# Shaping a minibinder against a coral glucosidase 2 subunit

The surface our binder covers is made mostly of loops, with several aspartates, a tyrosine and an isoleucine among its residues. It belongs to a glucosidase 2 subunit beta-like protein from Scleractinia, the stony corals, and our sequence may be just one domain of it.

Here is the target: MAAFQCMSRVKYFSLVFLLLRLFSSYVASASSIRGVAVTMLPFYDPAKDFTCLDGSLSVPFSSVNDDYCDCADGTDEPGTSACSDGKYHCTNAGFRPLNIPSSRVNDGICDCCDGSDEYDSAANCPNTCKELYKELYQKQREEAEVEKQVSECSLLCNQSRVLHHAIHC

And here is the starting minibinder, 75 residues long: GSAEFEAKKAAILARIARIMDENPEKSKDEHLAILEGMMREAGLNHAQTKEVVKEWNKIFSPFQVRENAKAQAAQ

Co-folded model of the target and the binder:
């Protein structure tokens, strides 16, 4: 009885571990495309020709991020500055995602906190996303504490105002 | 063929680089239009045009870095 239940649990843990390894391998095999959000990756299938997201043109997939603008909407160059109307997606892992004009890619200015927009320029863009998250979190806590104190002061001033018609606190 | 194209490419890229330095206020699209005119004059085919534009985009990035640095220093 106990041996059978132990064997069943081992089989379930092995299956879950195997599925997690398969999922991890699948995620690694689903290659990222420079400047493309993970949610947009299904539109960038390397096994097929690329179609501009506005539907206007199809090009070989080798034209994606090849530093030549084929699509009027700039969607064939999400990771370069080749298209004037292109967008670049900063993942900014550990902070918050940001879309920037692709004209800012390799322009010497660190627009992404993860530094990904300056991959081939002389600019040194360290990943500062974790520090930015810490600073934001700390600032929000400090502001919440100040607002709490102001609300307590306003309540006291409201009680005094009812008695003395004072409107300031 | 190939030697002739490489000579044309080098001349076109040198000429557009000089125009960019002399006209830093022009947008990237305006410089691209000038570059396209040069490539038409040289009789480049589509594959040759694509290669020249790719090479030009690689030199445009350092140019933009320099112009952004000048703008920051003027602040």
């Amino acid at each position: 009885m106990a041996a059978f239940q132990c064997m069943s649990r081992v089989k379930y843990f092995s299956l879950v571990f195997l599925l997690l390894r398969l999922f991890s391998s699948y995620v690694a095999s689903a290659s990222s495309i420079r400047g493309v959000a993970v949610t947009m990756l299904p539109f960038y299938d390397p096994a097929k020709d690329f179609t501009c997201l506005d539907g206007s043109l199809s090009v070989p997939f080798s034209s994606v991020n090849d530093d030549y603008c084929d699509c009027a909407d700039g969607t064939d160059e999400p990771g370069t500055s080749a298209c004037s109307d292109g967008k670049y997606h900063c993942t900014n892992a550990g902070f918050r995602p940001l879309n920037i004009p692709s004209s800012r890619v390799n322009d010497g200015i660190c627009d992404c906190c993860d530094g990904s927009d300056e991959y081939d320029s002389a600019a040194n863009c360290p990943n500062t996303c974790k520090e930015l998250y810490k600073e934001l979190y700390q600032k929000q806590r400090e502001e919440a504490e100040v607002e709490k104190q102001v609300s307590e002061c306003s309540l006291l001033c409201n009680q005094s105002r009812v008695l003395h018609h004072a409107i300031h606190c | 063929g190939s030697a002739e194209f490489e000579a044309k490419k080098a001349a076109i890229l040198a000429r557009i680089a000089r125009i960019m330095d002399e006209n830093p206020e022009k947008s990237k699209d305006e410089h691209l239009a000038i570059l396209e005119g040069m490539m038409r004059e040289a009789g480049l085919n589509h594959a040759q045009t694509k290669e020249v534009v790719k090479e030009w985009n690689k030199i445009f990035s350092p140019f933009q870095v320099r112009e952004n640095a000048k703008a920051q220093a003027a602040q």

Every complex we discuss is a computed model, and every binding outcome is a prediction drawn from it rather than a measurement. Changes are always in the binder, and each variant is built on the best design so far, which we call the baseline.

## 1. Lys28Asp, Lys50Ile and Val65Tyr

Versus the baseline, Lys28Asp, Lys50Ile and Val65Tyr together are predicted to bind far worse. Originally, Lys28 on helix 2 hydrogen-bonds to the target's Ser81. On helix 3, Lys50 forms a salt bridge with target Asp66 and lies against Tyr68, while Val65 meets target Asp107 and Gly108. The variant cannot be placed reliably. Giving up positive charge beside an acidic surface may hurt, but we cannot single out one change.

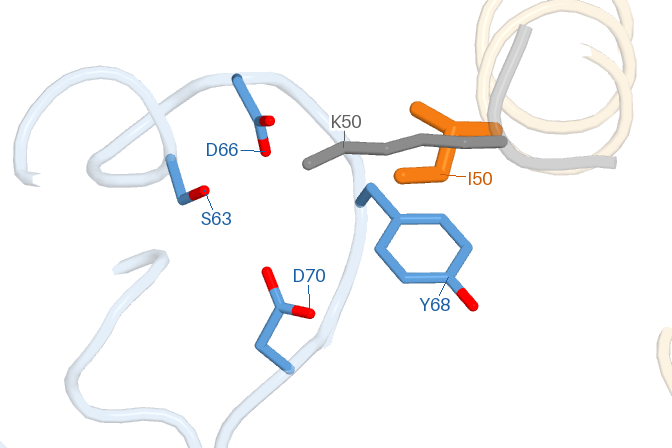
Lys50Ile, laid onto the earlier pose, near target Asp66 and Tyr68, with the old side chain gray, the new one orange and target residues blue. Each close-up shows one of several predicted models, with close polar atoms joined by dashes; the text follows the consensus of the predictions, so the two can differ.

## 2. Asn57Val, Val65Glu and Gln72Tyr

With Asn57Val, Val65Glu and Gln72Tyr, predicted affinity is greatly diminished. All sit on helix 3, where Asn57 hydrogen-bonds to the backbone of target Asp67 and Gln72 just grazes target Ile109. No dependable pose emerges. Valine's side chain cannot make that hydrogen bond, and Glu65 would bring negative charge toward target Asp107, so either could contribute.

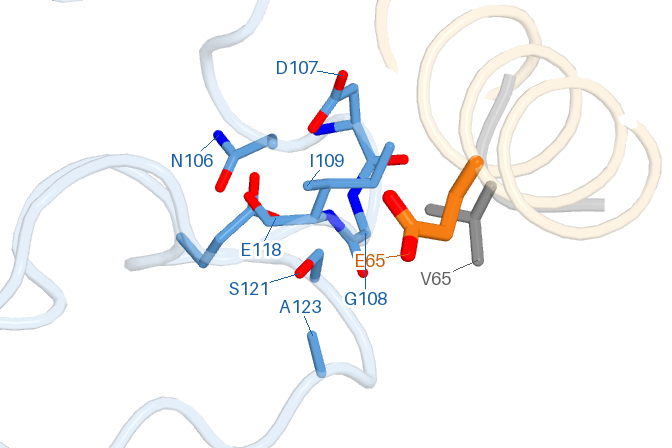
Val65Glu, laid onto the earlier pose, near target Asp107, Gly108 and Ile109.

## 3. Gln64Asn

The predicted verdict on Gln64Asn is much worse binding. Gln64, on helix 3, rests against target Asp107. Asparagine keeps the amide but is one carbon shorter, and the binder's placement becomes uncertain. Lost reach may matter in this baseline, though that modest contact hardly explains so large a drop.

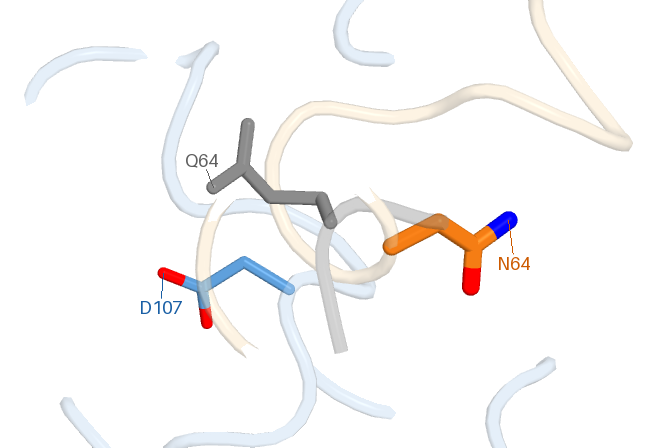
Gln64Asn beside target Asp107.

## 4. His46Leu

Against the baseline, His46Leu lowers predicted affinity. His46, on helix 3, only brushes target Tyr68, yet with leucine there the model finds no trustworthy arrangement. Perhaps a flat, polar ring suits this spot better than a branched hydrocarbon.

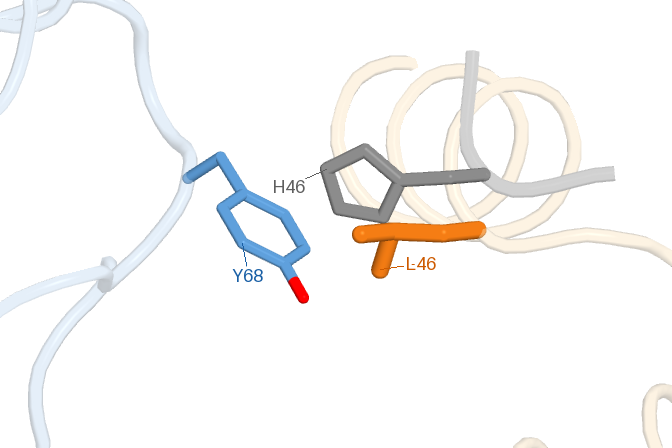
His46Leu beside target Tyr68.

## 5. Asn57Asp, Ser61Leu and Asn68Asp

When Asn57Asp, Ser61Leu and Asn68Asp are introduced, predicted binding declines sharply. These helix 3 residues originally hydrogen-bond to the target backbone at Asp67, Asn106 and Asp107, respectively. The variant has no reliable pose. Leucine lacks serine's hydroxyl, and each new aspartate would put negative charge beside a target aspartate. The combination plausibly trades hydrogen bonds for repulsion.

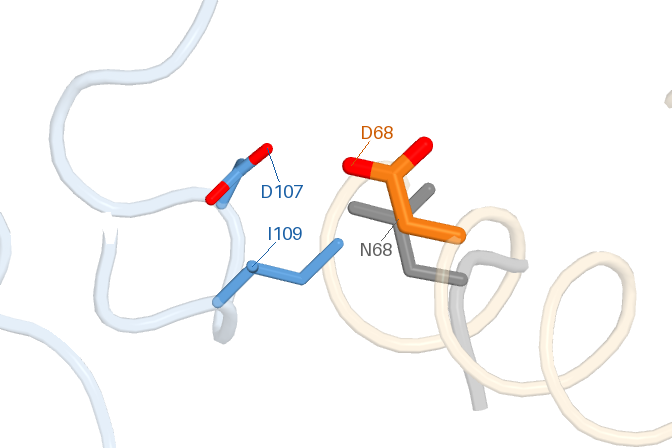
Asn68Asp, laid onto the earlier pose, near target Asp107 and Ile109.

## 6. Lys50Met, Val53Tyr and Lys54Arg

Once Lys50Met, Val53Tyr and Lys54Arg go in, we expect a much weaker binder. All of these helix 3 residues originally touch target Tyr68, and both lysines pair with target Asp66. Arginine keeps the charge, methionine drops it, and tyrosine adds considerable bulk. Without a convincing pose, we cannot separate lost charge from possible crowding.

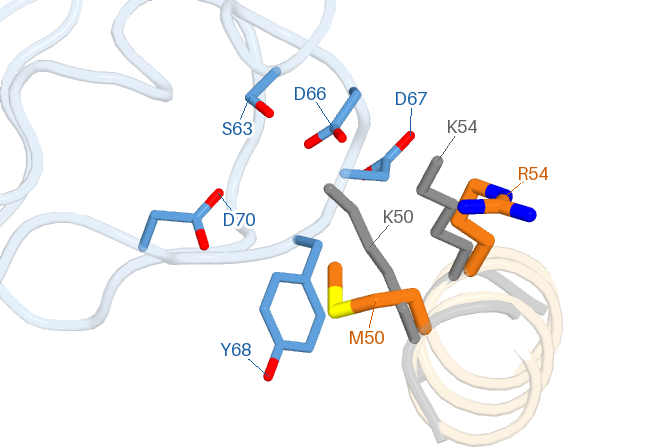
Lys50Met and Lys54Arg, laid onto the earlier pose, near target Asp66 and Tyr68.

## 7. Val53Phe

Versus the baseline, Val53Phe is predicted to bind far worse. Valine nestles against target Tyr68, whereas the phenylalanine variant cannot be docked with confidence. Both side chains are hydrophobic, so size or shape is the likely problem. That also fits the previous variant, with its tyrosine here.

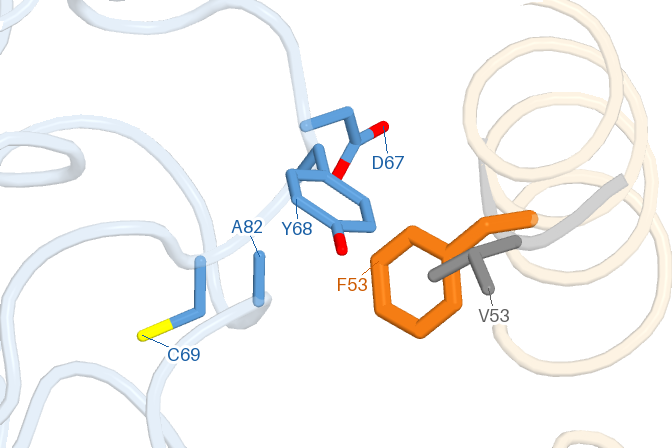
Val53Phe near target Asp67, Tyr68, Cys69 and Ala82.

## 8. Gln72Glu

For Gln72Glu, modelled affinity is diminished. Glutamine's faint contact with target Ile109 gives way to no lasting contact, and farther back on helix 3, Asn57 stops packing against target Asp67. Extra negative charge may be unwelcome near this acidic surface, although no direct repulsion is evident.

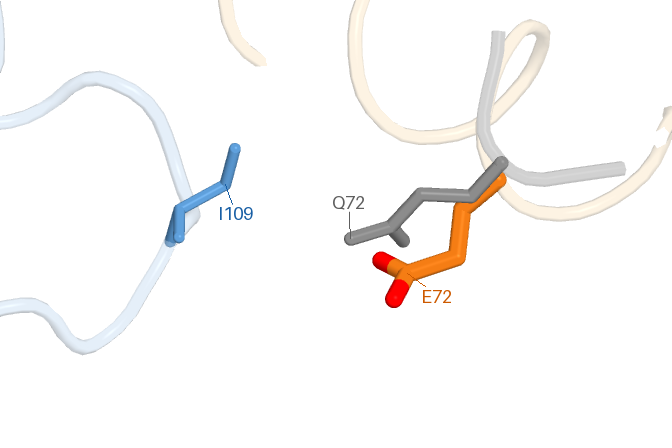
Gln72Glu beside target Ile109.

## 9. Asn57Trp

The computed verdict on Asn57Trp is weaker binding. Tryptophan keeps the hydrogen bond to the backbone of target Asp67, still lies against Asp67 and Ala82, and now reaches Ser81 too. But binder Lys28 loses its bond to the Ser81 side chain, and binder Lys54 comes away from target Tyr68. The large ring seems to gain contact at its neighbors' expense.

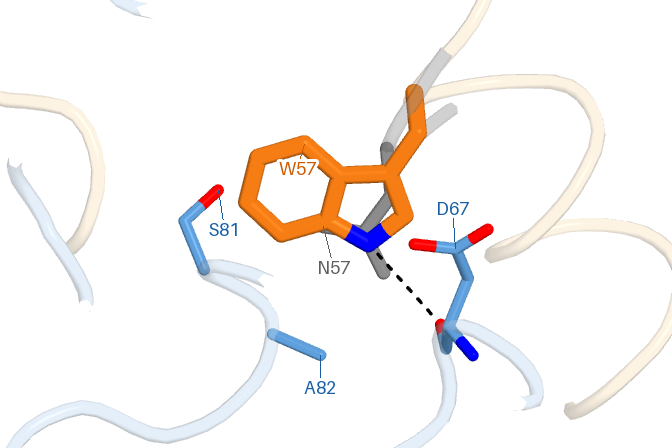
Asn57Trp with target Asp67, Ser81 and Ala82.

## 10. His46Gln

Against the baseline, His46Gln greatly lowers predicted affinity, and the pose is again uncertain. Since polar glutamine and nonpolar leucine both lose ground, histidine's ring may be what matters. Still, its light touch on target Tyr68 does not account for such sensitivity.

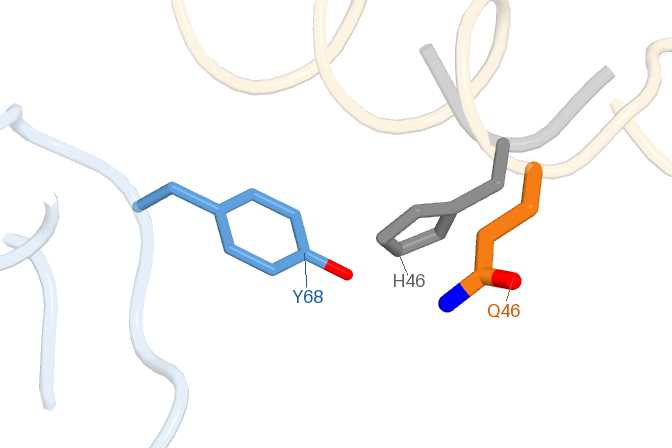
His46Gln beside target Tyr68.

## 11. Leu32Phe and Phe60Tyr

When Leu32Phe and Phe60Tyr are introduced, predicted binding improves. Neither position 32 on helix 2 nor position 60 on helix 3 keeps up contact with the target, before or after, so the contacts do not explain the gain. The larger side chains might adjust how the binder's helices sit together. Both changes enter the baseline.

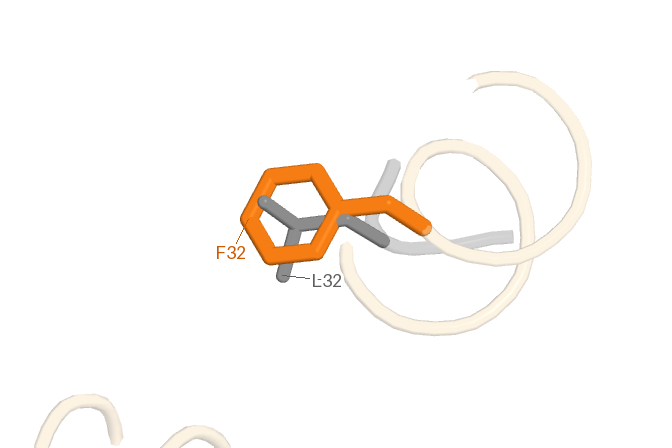
Leu32Phe, with no target residue close enough to be drawn.

## 12. Asn68Leu

Once Asn68Leu is introduced, the model predicts a much weaker binder. Binder Asn68 hydrogen-bonds to the backbone of target Asp107 and leans on Ile109. Leucine might suit the isoleucine, but its side chain cannot hydrogen-bond, and no reliable pose remains. Together with the earlier aspartate variant, this suggests a need for a neutral hydrogen-bond donor.

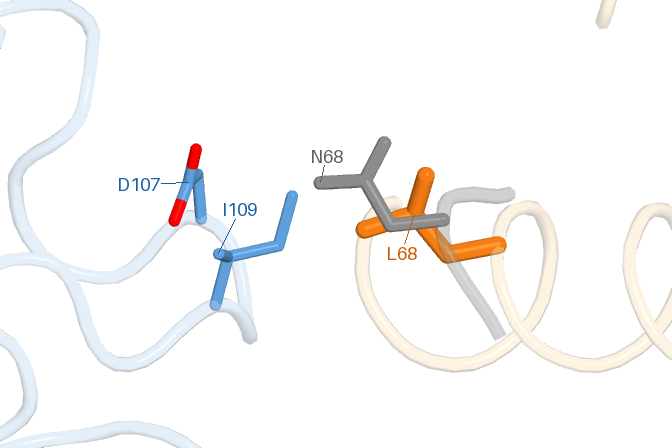
Asn68Leu near target Asp107 and Ile109.

## 13. Glu30Gln, Ser61Arg and Gln64Asn

Versus the baseline, Glu30Gln, Ser61Arg and Gln64Asn together are predicted to bind better. Position 61 exchanges a hydrogen bond to the backbone of target Asn106 for a salt bridge with target Asp67. Asn64 only skims target Asp107, and position 30, on helix 2, sheds a negative charge while staying clear of the target. Elsewhere, binder His46 settles against target Tyr68, and binder Asn57 leaves target Ala82.

Better charge matching is a plausible explanation, but no change is isolated here. Notice that Gln64Asn, so costly alone, is tolerated in this new setting. We carry all three forward.

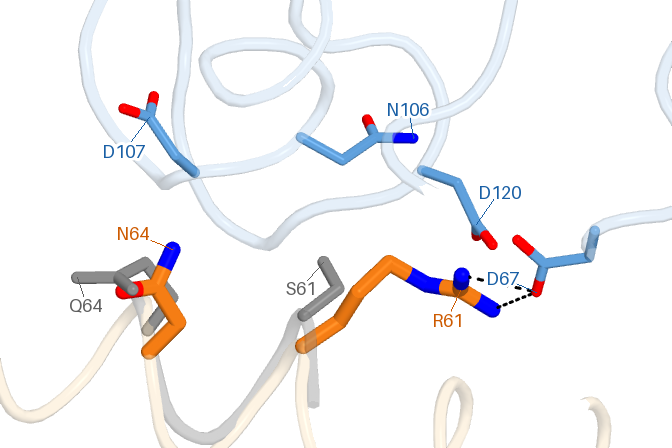
Ser61Arg and Gln64Asn near target Asp67, Asn106 and Asp107.

## 14. Pro62Gly

With Pro62Gly, computed affinity is improved. Neither residue at this helix 3 position engages the target, and binder His46, Asn57 and Val65 actually lose packing against target Tyr68, Asp67 and Gly108, respectively. So the contacts offer no explanation. Proline interrupts a helix's backbone hydrogen bonding, and removing it may ease strain. Gly62 joins the baseline.

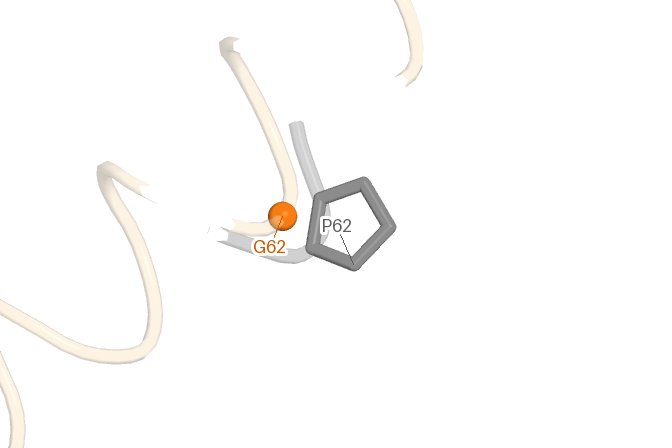
Pro62Gly, with no target residue near enough to be drawn.

## 15. Lys54Gln

The predicted verdict on Lys54Gln is improved binding. Lysine forms a salt bridge with target Asp66, while glutamine hydrogen-bonds to that residue's backbone and keeps the contact with Tyr68. With binder Lys50 already pairing with the carboxylate, a neutral amide gripping the loop's backbone may be more useful than another charge. We keep Gln54.

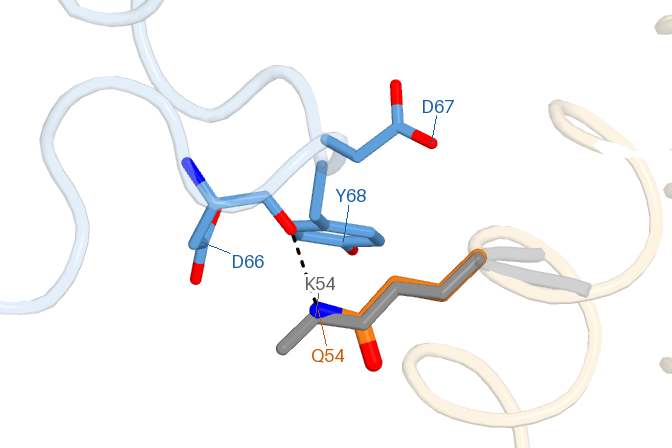
Lys54Gln with target Asp66, Asp67 and Tyr68.

## 16. Lys50His

Against the baseline, Lys50His greatly lowers predicted affinity. Histidine still touches target Tyr68, and binder Asn57 regains target Ala82, but the salt bridge to Asp66 disappears. Shorter and mostly uncharged, histidine probably cannot stand in for lysine, especially with position 54 now neutral. The earlier isoleucine and methionine variants fit this reading.

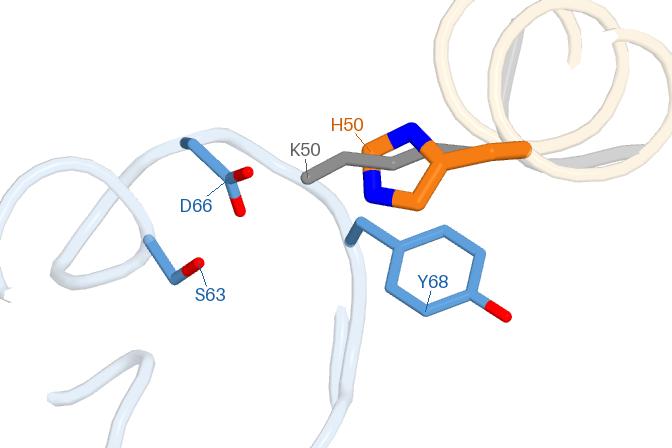
Lys50His near target Ser63, Asp66 and Tyr68.

## What this target wants

The best design is variant 15, predicted to bind far better than the start, with a confidently modelled interface. It carries Glu30Gln, Leu32Phe, Lys54Gln, Phe60Tyr, Ser61Arg, Pro62Gly and Gln64Asn.

Here is its sequence: GSAEFEAKKAAILARIARIMDENPEKSKDQHFAILEGMMREAGLNHAQTKEVVQEWNKIYRGFNVRENAKAQAAQ

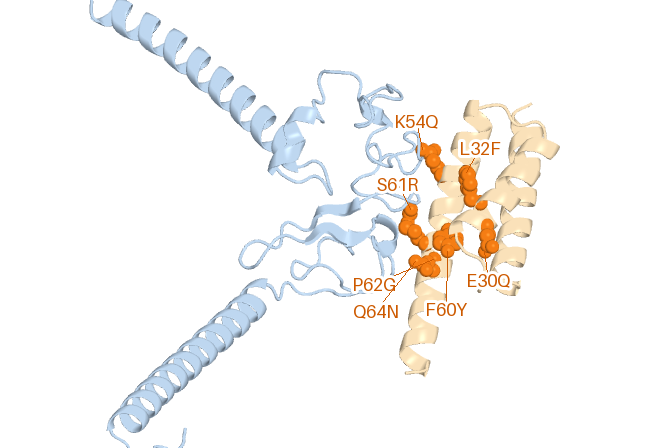
The final complex, with the target pale blue, the binder pale orange and side chains that differ from the start as orange spheres.

Helix 3 carries most of the interface, supported from helix 2 by Lys28 and Asp29, which hydrogen-bond to target Ser81 and Ser84. The predictions favor well-placed positive charge: Lys50 facing target Asp66 and, on evidence from a combined change, Arg61 facing Asp67. They favor neutral amides at binder positions 54, 57 and 68, bonding to the target backbone at Asp66, Asp67 and Asp107. Beside target Tyr68, they prefer histidine at 46 and compact valine at 53, while binder Val65 rests against target Asp107. Away from the target, they favor Phe32 with Tyr60, and glycine over proline at 62.

The predictions discourage bulky rings at 53 or 57, replacing His46, and losing the charge at 50 or the hydrogen bond at 68. They also lean against adding acidic side chains to the binding face, where this target already presents its own aspartates.